Scientist: The target is a bacterial DNA-binding protein of the MmcQ/YjbR family. Its sequence is: MTFDEVRQIVLAWRGVEEGTSYGTPALKVRRKILARLREDGDTLVVKGVGPDERAWLIESEPDVYYVTDHYVGWPIVLVRLSAASPDAVTNLLRREWEAIVPAKWREAGDAS

Our starting minibinder is: SILEEFVAKTLSFAPPELLDKLKAAIRNGDKKEADALFKEADKKAKTDKEKRLVKMASLGYKLYRSGRISESNLRAFMRRQ

Predicted starting complex, target first:
Amino acid sequence: MTFDEVRQIVLAWRGVEEGTSYGTPALKVRRKILARLREDGDTLVVKGVGPDERAWLIESEPDVYYVTDHYVGWPIVLVRLSAASPDAVTNLLRREWEAIVPAKWREAGDAS
Amino acid sequence: SILEEFVAKTLSFAPPELLDKLKAAIRNGDKKEADALFKEADKKAKTDKEKRLVKMASLGYKLYRSGRISESNLRAFMRRQ
């Protein structure tokens, strides 16, 4: 998938806006970074992914998921969008959105 | 179910009776029984690869049940096996 496809999916969610972070595109909700695009134009920095889950993802699909020493101490996974499944990326971002927003935004009509 | 497929494929080295019990526990939603059976599978794992497969199966089960990973993640893992 591409960042344009990520943008189209995620901007439809309540409160999501596009901005920048460190000079590259970022998707934000309630002024918190949901995800940012790295300088290569293909790697998405995804938050809310703990070390056990990250290790599982990397083991399962090392061509899609990785981490660098800069990020290893943070709950972050790096995702190569060109190799990634749209459903997998959407699930990761939806989880972080749900962790940021008020519970009432996650009502059945908004949770789909 | 995708979760039963995932566990059966990942732990294909395990005794058939253990796999049958584990699939039943998953089908019944019996988390405590599933956790106990993953521990039994770990005791039967003899190689480093088999121990990693038990760890991946156990953690993949927990992540999927909690909604942290999707069916596509499980299928991608299964394709690599």

Where on the target does it sit?

Colleague: On the helix that runs through Glu53, Trp56 and Ser60, the loop after it, and a second helix bearing Asn91 and Arg95. The binder meets this surface mainly with its fourth and fifth helices and the loop between them. All the structures and binding outcomes here come from computational prediction, with nothing measured.

Scientist: Take the starting design as the reference, meaning the best so far. If we change its isoleucine 69 to methionine, does it hold on any differently?

Colleague: Yes, it is predicted to hold on less well. Ile69, in the binder's loop, rests against the target's Trp56. Methionine keeps that contact and also reaches the target's Leu57, so lost contacts are not the explanation. Perhaps the longer, more flexible side chain fits less snugly.

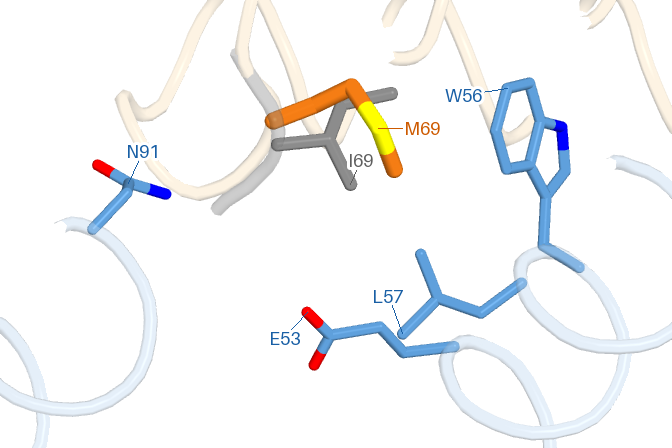
Isoleucine 69 to methionine near the target's Glu53, Trp56, Leu57 and Asn91, with the old side chain gray, the new one orange and target residues blue. Only one of the repeated predictions is pictured each time, with dashes for its possible hydrogen bonds; the text follows the consensus of the predictions, so the two can differ.

Scientist: What happens to affinity with methionine 56 to valine, glycine 60 to glutamate and isoleucine 69 to valine together?

Colleague: Predicted affinity falls sharply, and the mutant has no reliable placement on the target. In the reference, Met56 on the fourth helix lies against the target's Trp56 and Glu59, Gly60 grazes that tryptophan, and Ile69 leans on it. The valines may leave gaps while glutamate crowds the ring, but we can't separate their effects.

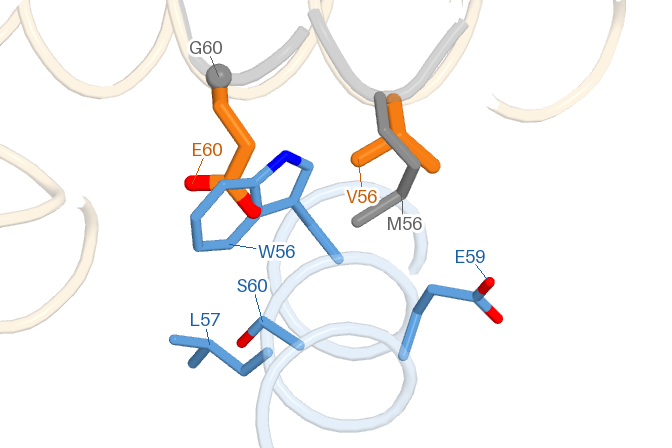
Methionine 56 to valine and glycine 60 to glutamate, overlaid on the reference pose beside the target's Trp56, Leu57, Glu59 and Ser60.

Scientist: Which binds more tightly, the arginine 68 to glutamine mutant or the reference?

Colleague: Neither; they look equivalent in the prediction. Arg68, in the loop, forms a salt bridge with the target's Glu53 and backbone hydrogen bonds to its Asn91 and Arg95, but also sits close to Arg95's like charge. Glutamine keeps only the bond to Arg95, so lost attraction and relieved repulsion may cancel. The binder's Arg80 also trades a hydrogen bond to the target's Ser60 for a salt bridge with Glu61.

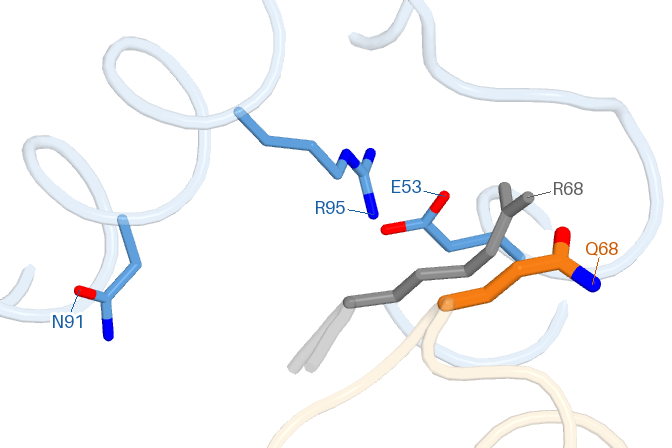
Arginine 68 to glutamine, with the target's Glu53, Asn91 and Arg95.

Scientist: Does leucine 74 to lysine improve recognition of the target?

Colleague: No, predicted recognition is far worse, with no dependable binding arrangement. Leu74, on the fifth helix, is among the hydrophobic side chains surrounding the target's Trp56. Lysine would bring a charge into that greasy environment, which is probably costly.

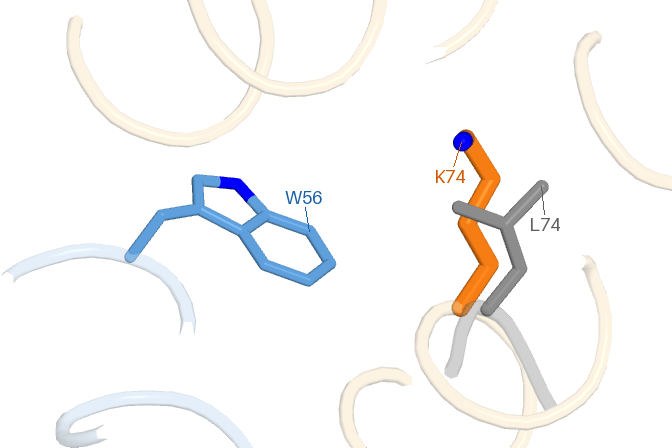
Leucine 74 to lysine beside the target's Trp56.

Scientist: Would you keep or drop asparagine 73 to tyrosine?

Colleague: Drop it; predicted binding suffers badly, and the mutant's position becomes uncertain. Asn73, also on the fifth helix, touches the target's Trp56 and hydrogen bonds to its Tyr65. A bulky ring probably cannot fit where that small amide does.

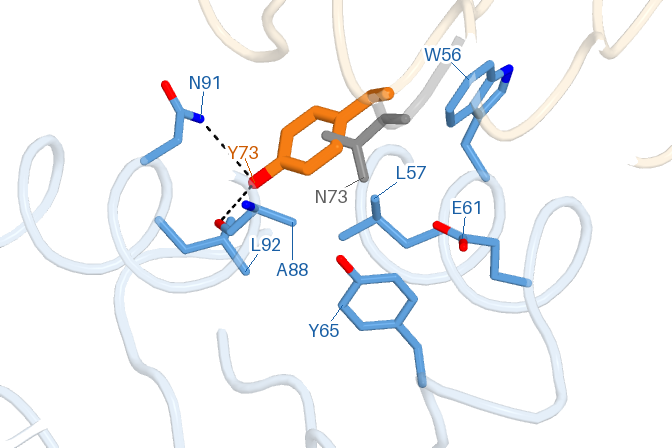
Asparagine 73 to tyrosine among target residues including Trp56, Leu57, Glu61 and Tyr65.

Scientist: Would a mutant with glycine 67 to glutamine, arginine 68 to methionine and alanine 76 to serine be preferred over the reference?

Colleague: No, the reference is predicted to bind far better, and no convincing complex emerges for the mutant. In the reference, Gly67 brushes the target's Asn91 and Arg95, Arg68 pairs with its Glu53, and Ala76 on the fifth helix meets its Glu61. Glycine permits turns that other residues resist, so the loop may be distorted, though any of the substitutions could be responsible.

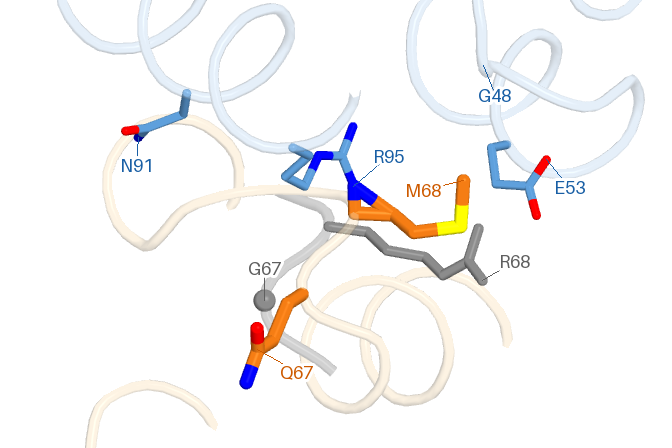
Glycine 67 to glutamine and arginine 68 to methionine, with the target's Gly48, Glu53, Asn91 and Arg95.

Scientist: If we swap in glycine 60 to aspartate, arginine 68 to glutamine and serine 70 to alanine, does the grip change?

Colleague: Yes, the modelled binder loses its hold badly and finds no trustworthy pose. Gln68 alone is tolerated, which casts suspicion on the others or the combination. Ser70, in the loop, only skims the target's Ala88 and Asn91, whereas Asp60 would put a charge next to its Trp56. Both mutants with an acid at position 60 fare poorly, but neither isolates it.

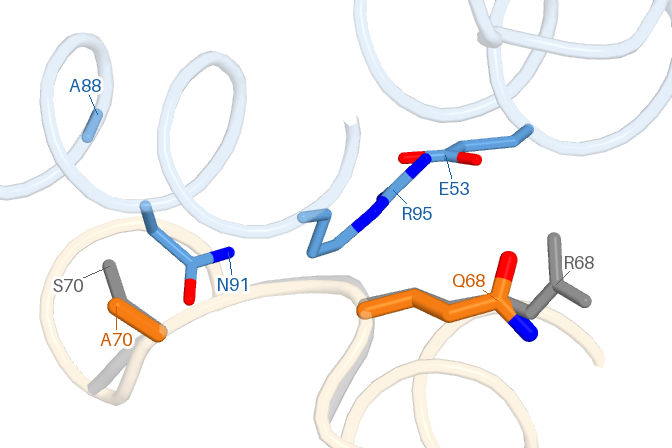
Arginine 68 to glutamine and serine 70 to alanine, overlaid on the reference pose near the target's Glu53, Ala88, Asn91 and Arg95.

Scientist: How does affinity respond to arginine 80 to tryptophan?

Colleague: Predicted affinity falls. Arg80, late in the fifth helix, hydrogen bonds to the backbone of the target's Ser60 and lies against its Pro62. Tryptophan keeps only the proline contact. A flexible, positive hydrogen-bond donor seems better suited to this acidic edge.

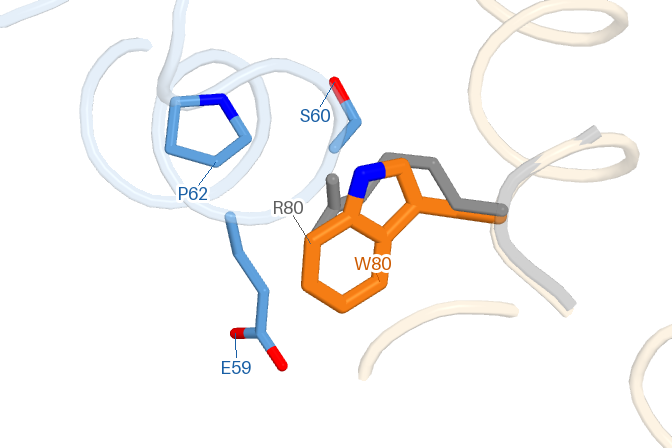
Arginine 80 to tryptophan, with the target's Glu59, Ser60 and Pro62.

Scientist: Compare serine 72 to alanine with the reference. Which is tighter?

Colleague: Neither; the predictions are about level. Ser72, on the fifth helix, is only just within reach of the target's Ser85, Asp87 and Ala88, and alanine still grazes Ser85. The hydroxyl apparently contributes little.

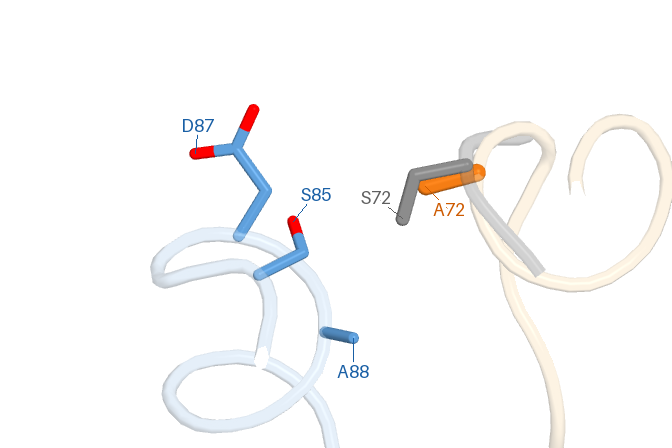
Serine 72 to alanine, with the target's Ser85, Asp87 and Ala88.

Scientist: Does arginine 68 to asparagine give better recognition?

Colleague: No; predicted recognition is essentially unaffected. Like glutamine, asparagine gives up the salt bridge to the target's Glu53 but keeps the backbone hydrogen bond to its Arg95. The positive charge again looks dispensable.

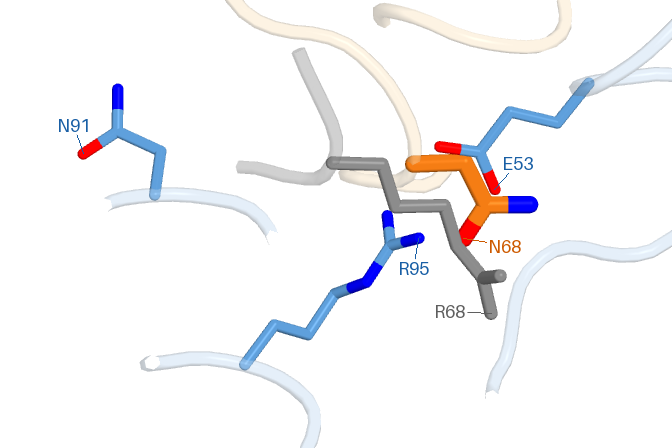
Arginine 68 to asparagine, with the target's Glu53, Asn91 and Arg95.

Scientist: Is leucine 74 to tyrosine one to keep or drop?

Colleague: Drop it; computed binding is far poorer, with no credible docking. Tyrosine is uncharged, but larger and more rigid than the leucine that meets the target's Trp56. Together with the lysine result, this suggests the spot needs a compact, nonpolar side chain.

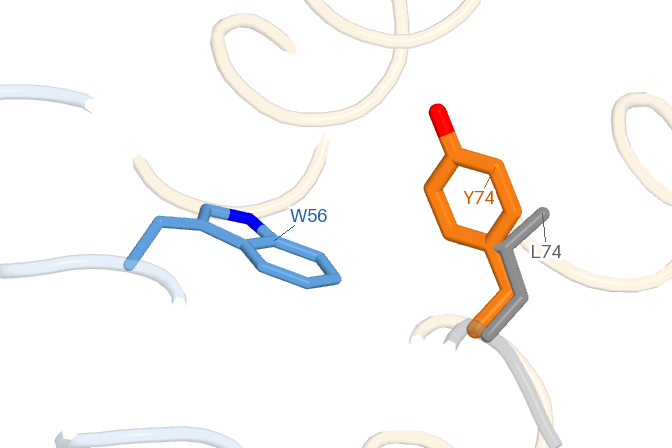
Leucine 74 to tyrosine beside the target's Trp56.

Scientist: Would you prefer leucine 63 to asparagine over the reference?

Colleague: No, the reference is expected to bind much better, and the mutant cannot be placed with confidence. Leu63, on the fourth helix, covers the target's Glu53 and Trp56. Asparagine is similar in shape but polar, so it likely removes hydrophobic cover from the ring.

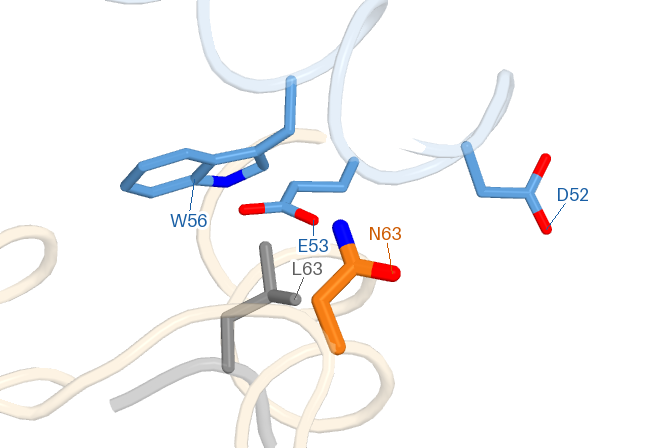
Leucine 63 to asparagine, with the target's Asp52, Glu53 and Trp56.

Scientist: With arginine 68 to tyrosine, does the binder hold on any differently?

Colleague: Yes, its predicted hold weakens. Tyrosine still lies against the target's Arg95 but has neither the salt bridge nor the backbone hydrogen bonds. Both amides manage without the salt bridge, so the ring may be shifting the loop out of hydrogen-bonding position.

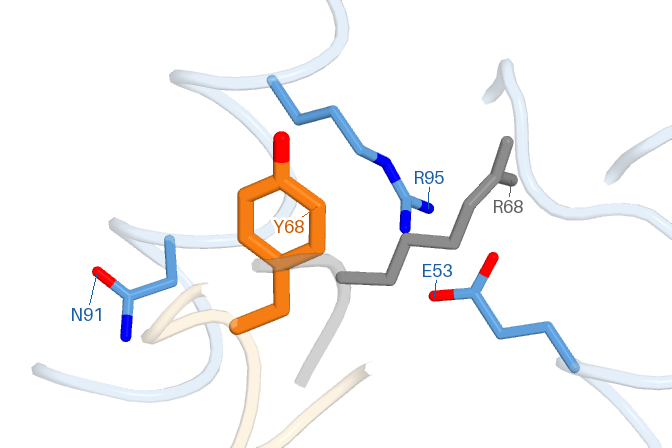
Arginine 68 to tyrosine, with the target's Glu53, Asn91 and Arg95.

Scientist: Describe the change in affinity from serine 72 to histidine.

Colleague: Predicted affinity rises substantially, and this mutant becomes the reference. Where serine hardly reaches the target, histidine hydrogen bonds to its Glu61 and presses against Glu61 and Ser85. A larger polar side chain seems to fill unused room. Other contacts adjust too: the binder's Phe77 gains contact with the target's Glu59, Arg80 moves its hydrogen bond from the backbone of Ser60 to that of Glu59, and Arg68 exchanges its bond to Arg95 for one to the target's Gly48 backbone.

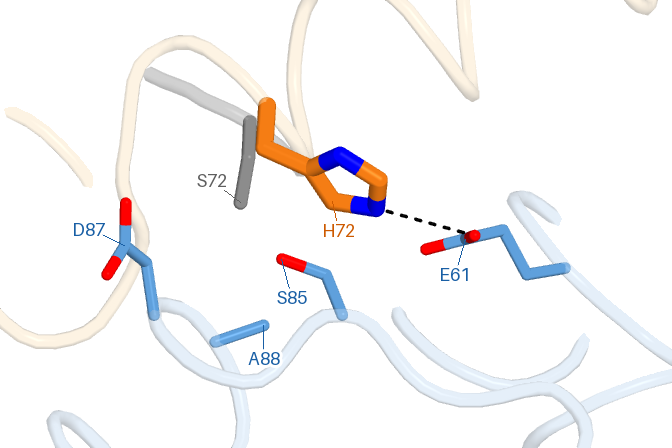
Serine 72 to histidine, with the target's Glu61, Ser85, Asp87 and Ala88.

Scientist: Now add proline 15 to asparagine, serine 66 to glutamate and serine 70 to valine. Which binds more tightly, this mutant or the His72 reference?

Colleague: The mutant, by a wide predicted margin, so it becomes the reference with all three substitutions. Position 15, in a loop, and position 66, ending the fourth helix, make no consistent target contact before or after. Ser70 has none in the His72 design either, but valine settles against the target's Asp87, Ala88 and Asn91. That added packing is a plausible cause, though the other substitutions could help by shaping the binder.

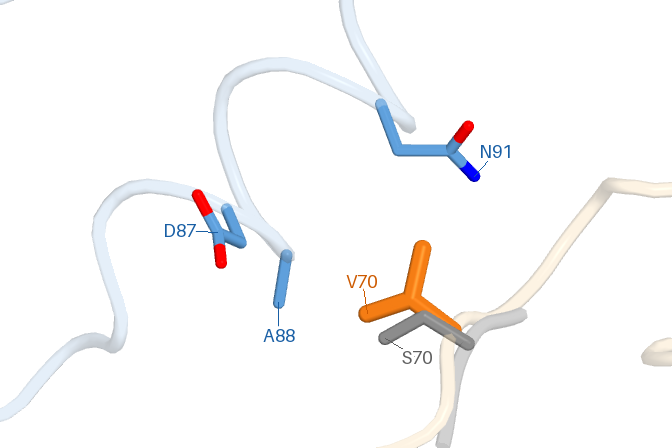
Serine 70 to valine, with the target's Asp87, Ala88 and Asn91.

Scientist: On that background, does isoleucine 69 to tyrosine improve recognition?

Colleague: No, recognition worsens greatly in the prediction. Tyrosine keeps contact with the target's Trp56, reaches its Glu53 and Leu57, and hydrogen bonds to the Glu53 backbone. However, the binder's Leu63 comes away from Trp56, Arg68 stops packing against Glu53, and Gly67 loses a backbone hydrogen bond to the target's Arg95. As with methionine, a longer side chain adds contacts but apparently spoils the fit.

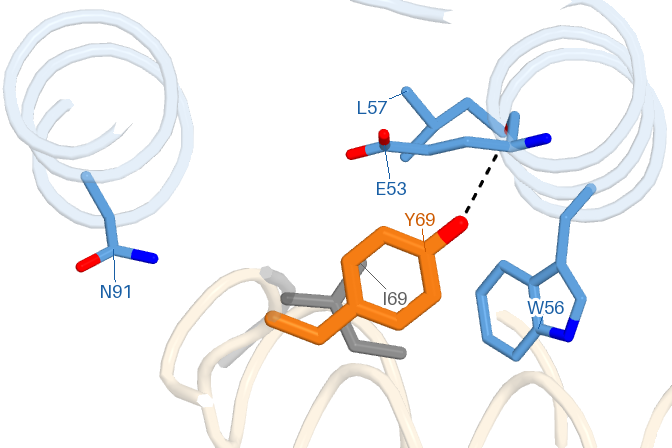
Isoleucine 69 to tyrosine, with the target's Glu53, Trp56, Leu57 and Asn91.

Scientist: Would you keep or drop methionine 56 to tyrosine?

Colleague: Either way; predicted binding doesn't really shift, so the reference stays. Tyrosine preserves methionine's backbone hydrogen bond to the target's Trp56 and its packing against Trp56 and Glu59. The bond from the binder's Gly67 to the target's Arg95 disappears without evident cost. This position seems to have room for a ring.

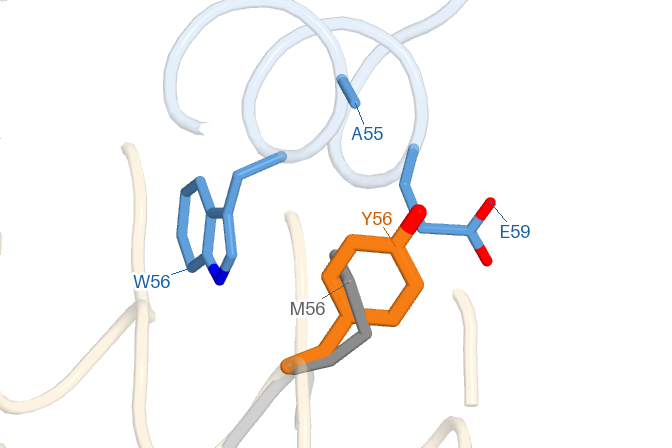
Methionine 56 to tyrosine, with the target's Ala55, Trp56 and Glu59.

Scientist: Which design is best overall?

Colleague: The one carrying Asn15, Glu66, Val70 and His72. It has a confidently modelled interface and is predicted to bind far better than the start. Its sequence is: SILEEFVAKTLSFANPELLDKLKAAIRNGDKKEADALFKEADKKAKTDKEKRLVKMASLGYKLYREGRIVEHNLRAFMRRQ

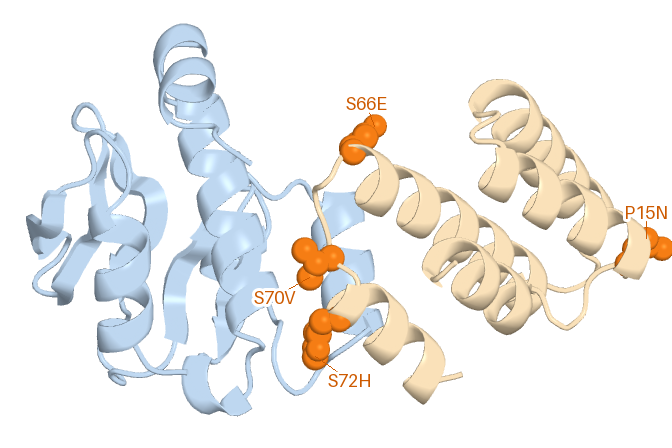
The final complex, with the target pale blue, the binder pale orange and side chains that differ from the start as orange spheres.

Scientist: So what does this target want from a binder?

Colleague: The predictions favor a close-fitting, largely hydrophobic pocket around the target's Trp56, formed by the binder's Phe6, Met56, Leu59, Leu63, Ile69, Asn73, Leu74 and Phe77. They favor leucine at 63 and 74, isoleucine at 69 and the small amide at 73, while 56 accepts methionine or tyrosine. Keeping Gly60 and Gly67 looks prudent, although neither is changed alone.

Around that pocket, they favor histidine at 72 to reach the target's Glu61, arginine at 80 for the backbone near its Glu59 and Ser60, and probably valine at 70 against its second helix. Position 68 takes arginine or a neutral amide in the starting design. The things to avoid are a polar residue at 63, a charge at 74, longer side chains at 69, and aromatic rings at 68, 73, 74 or 80.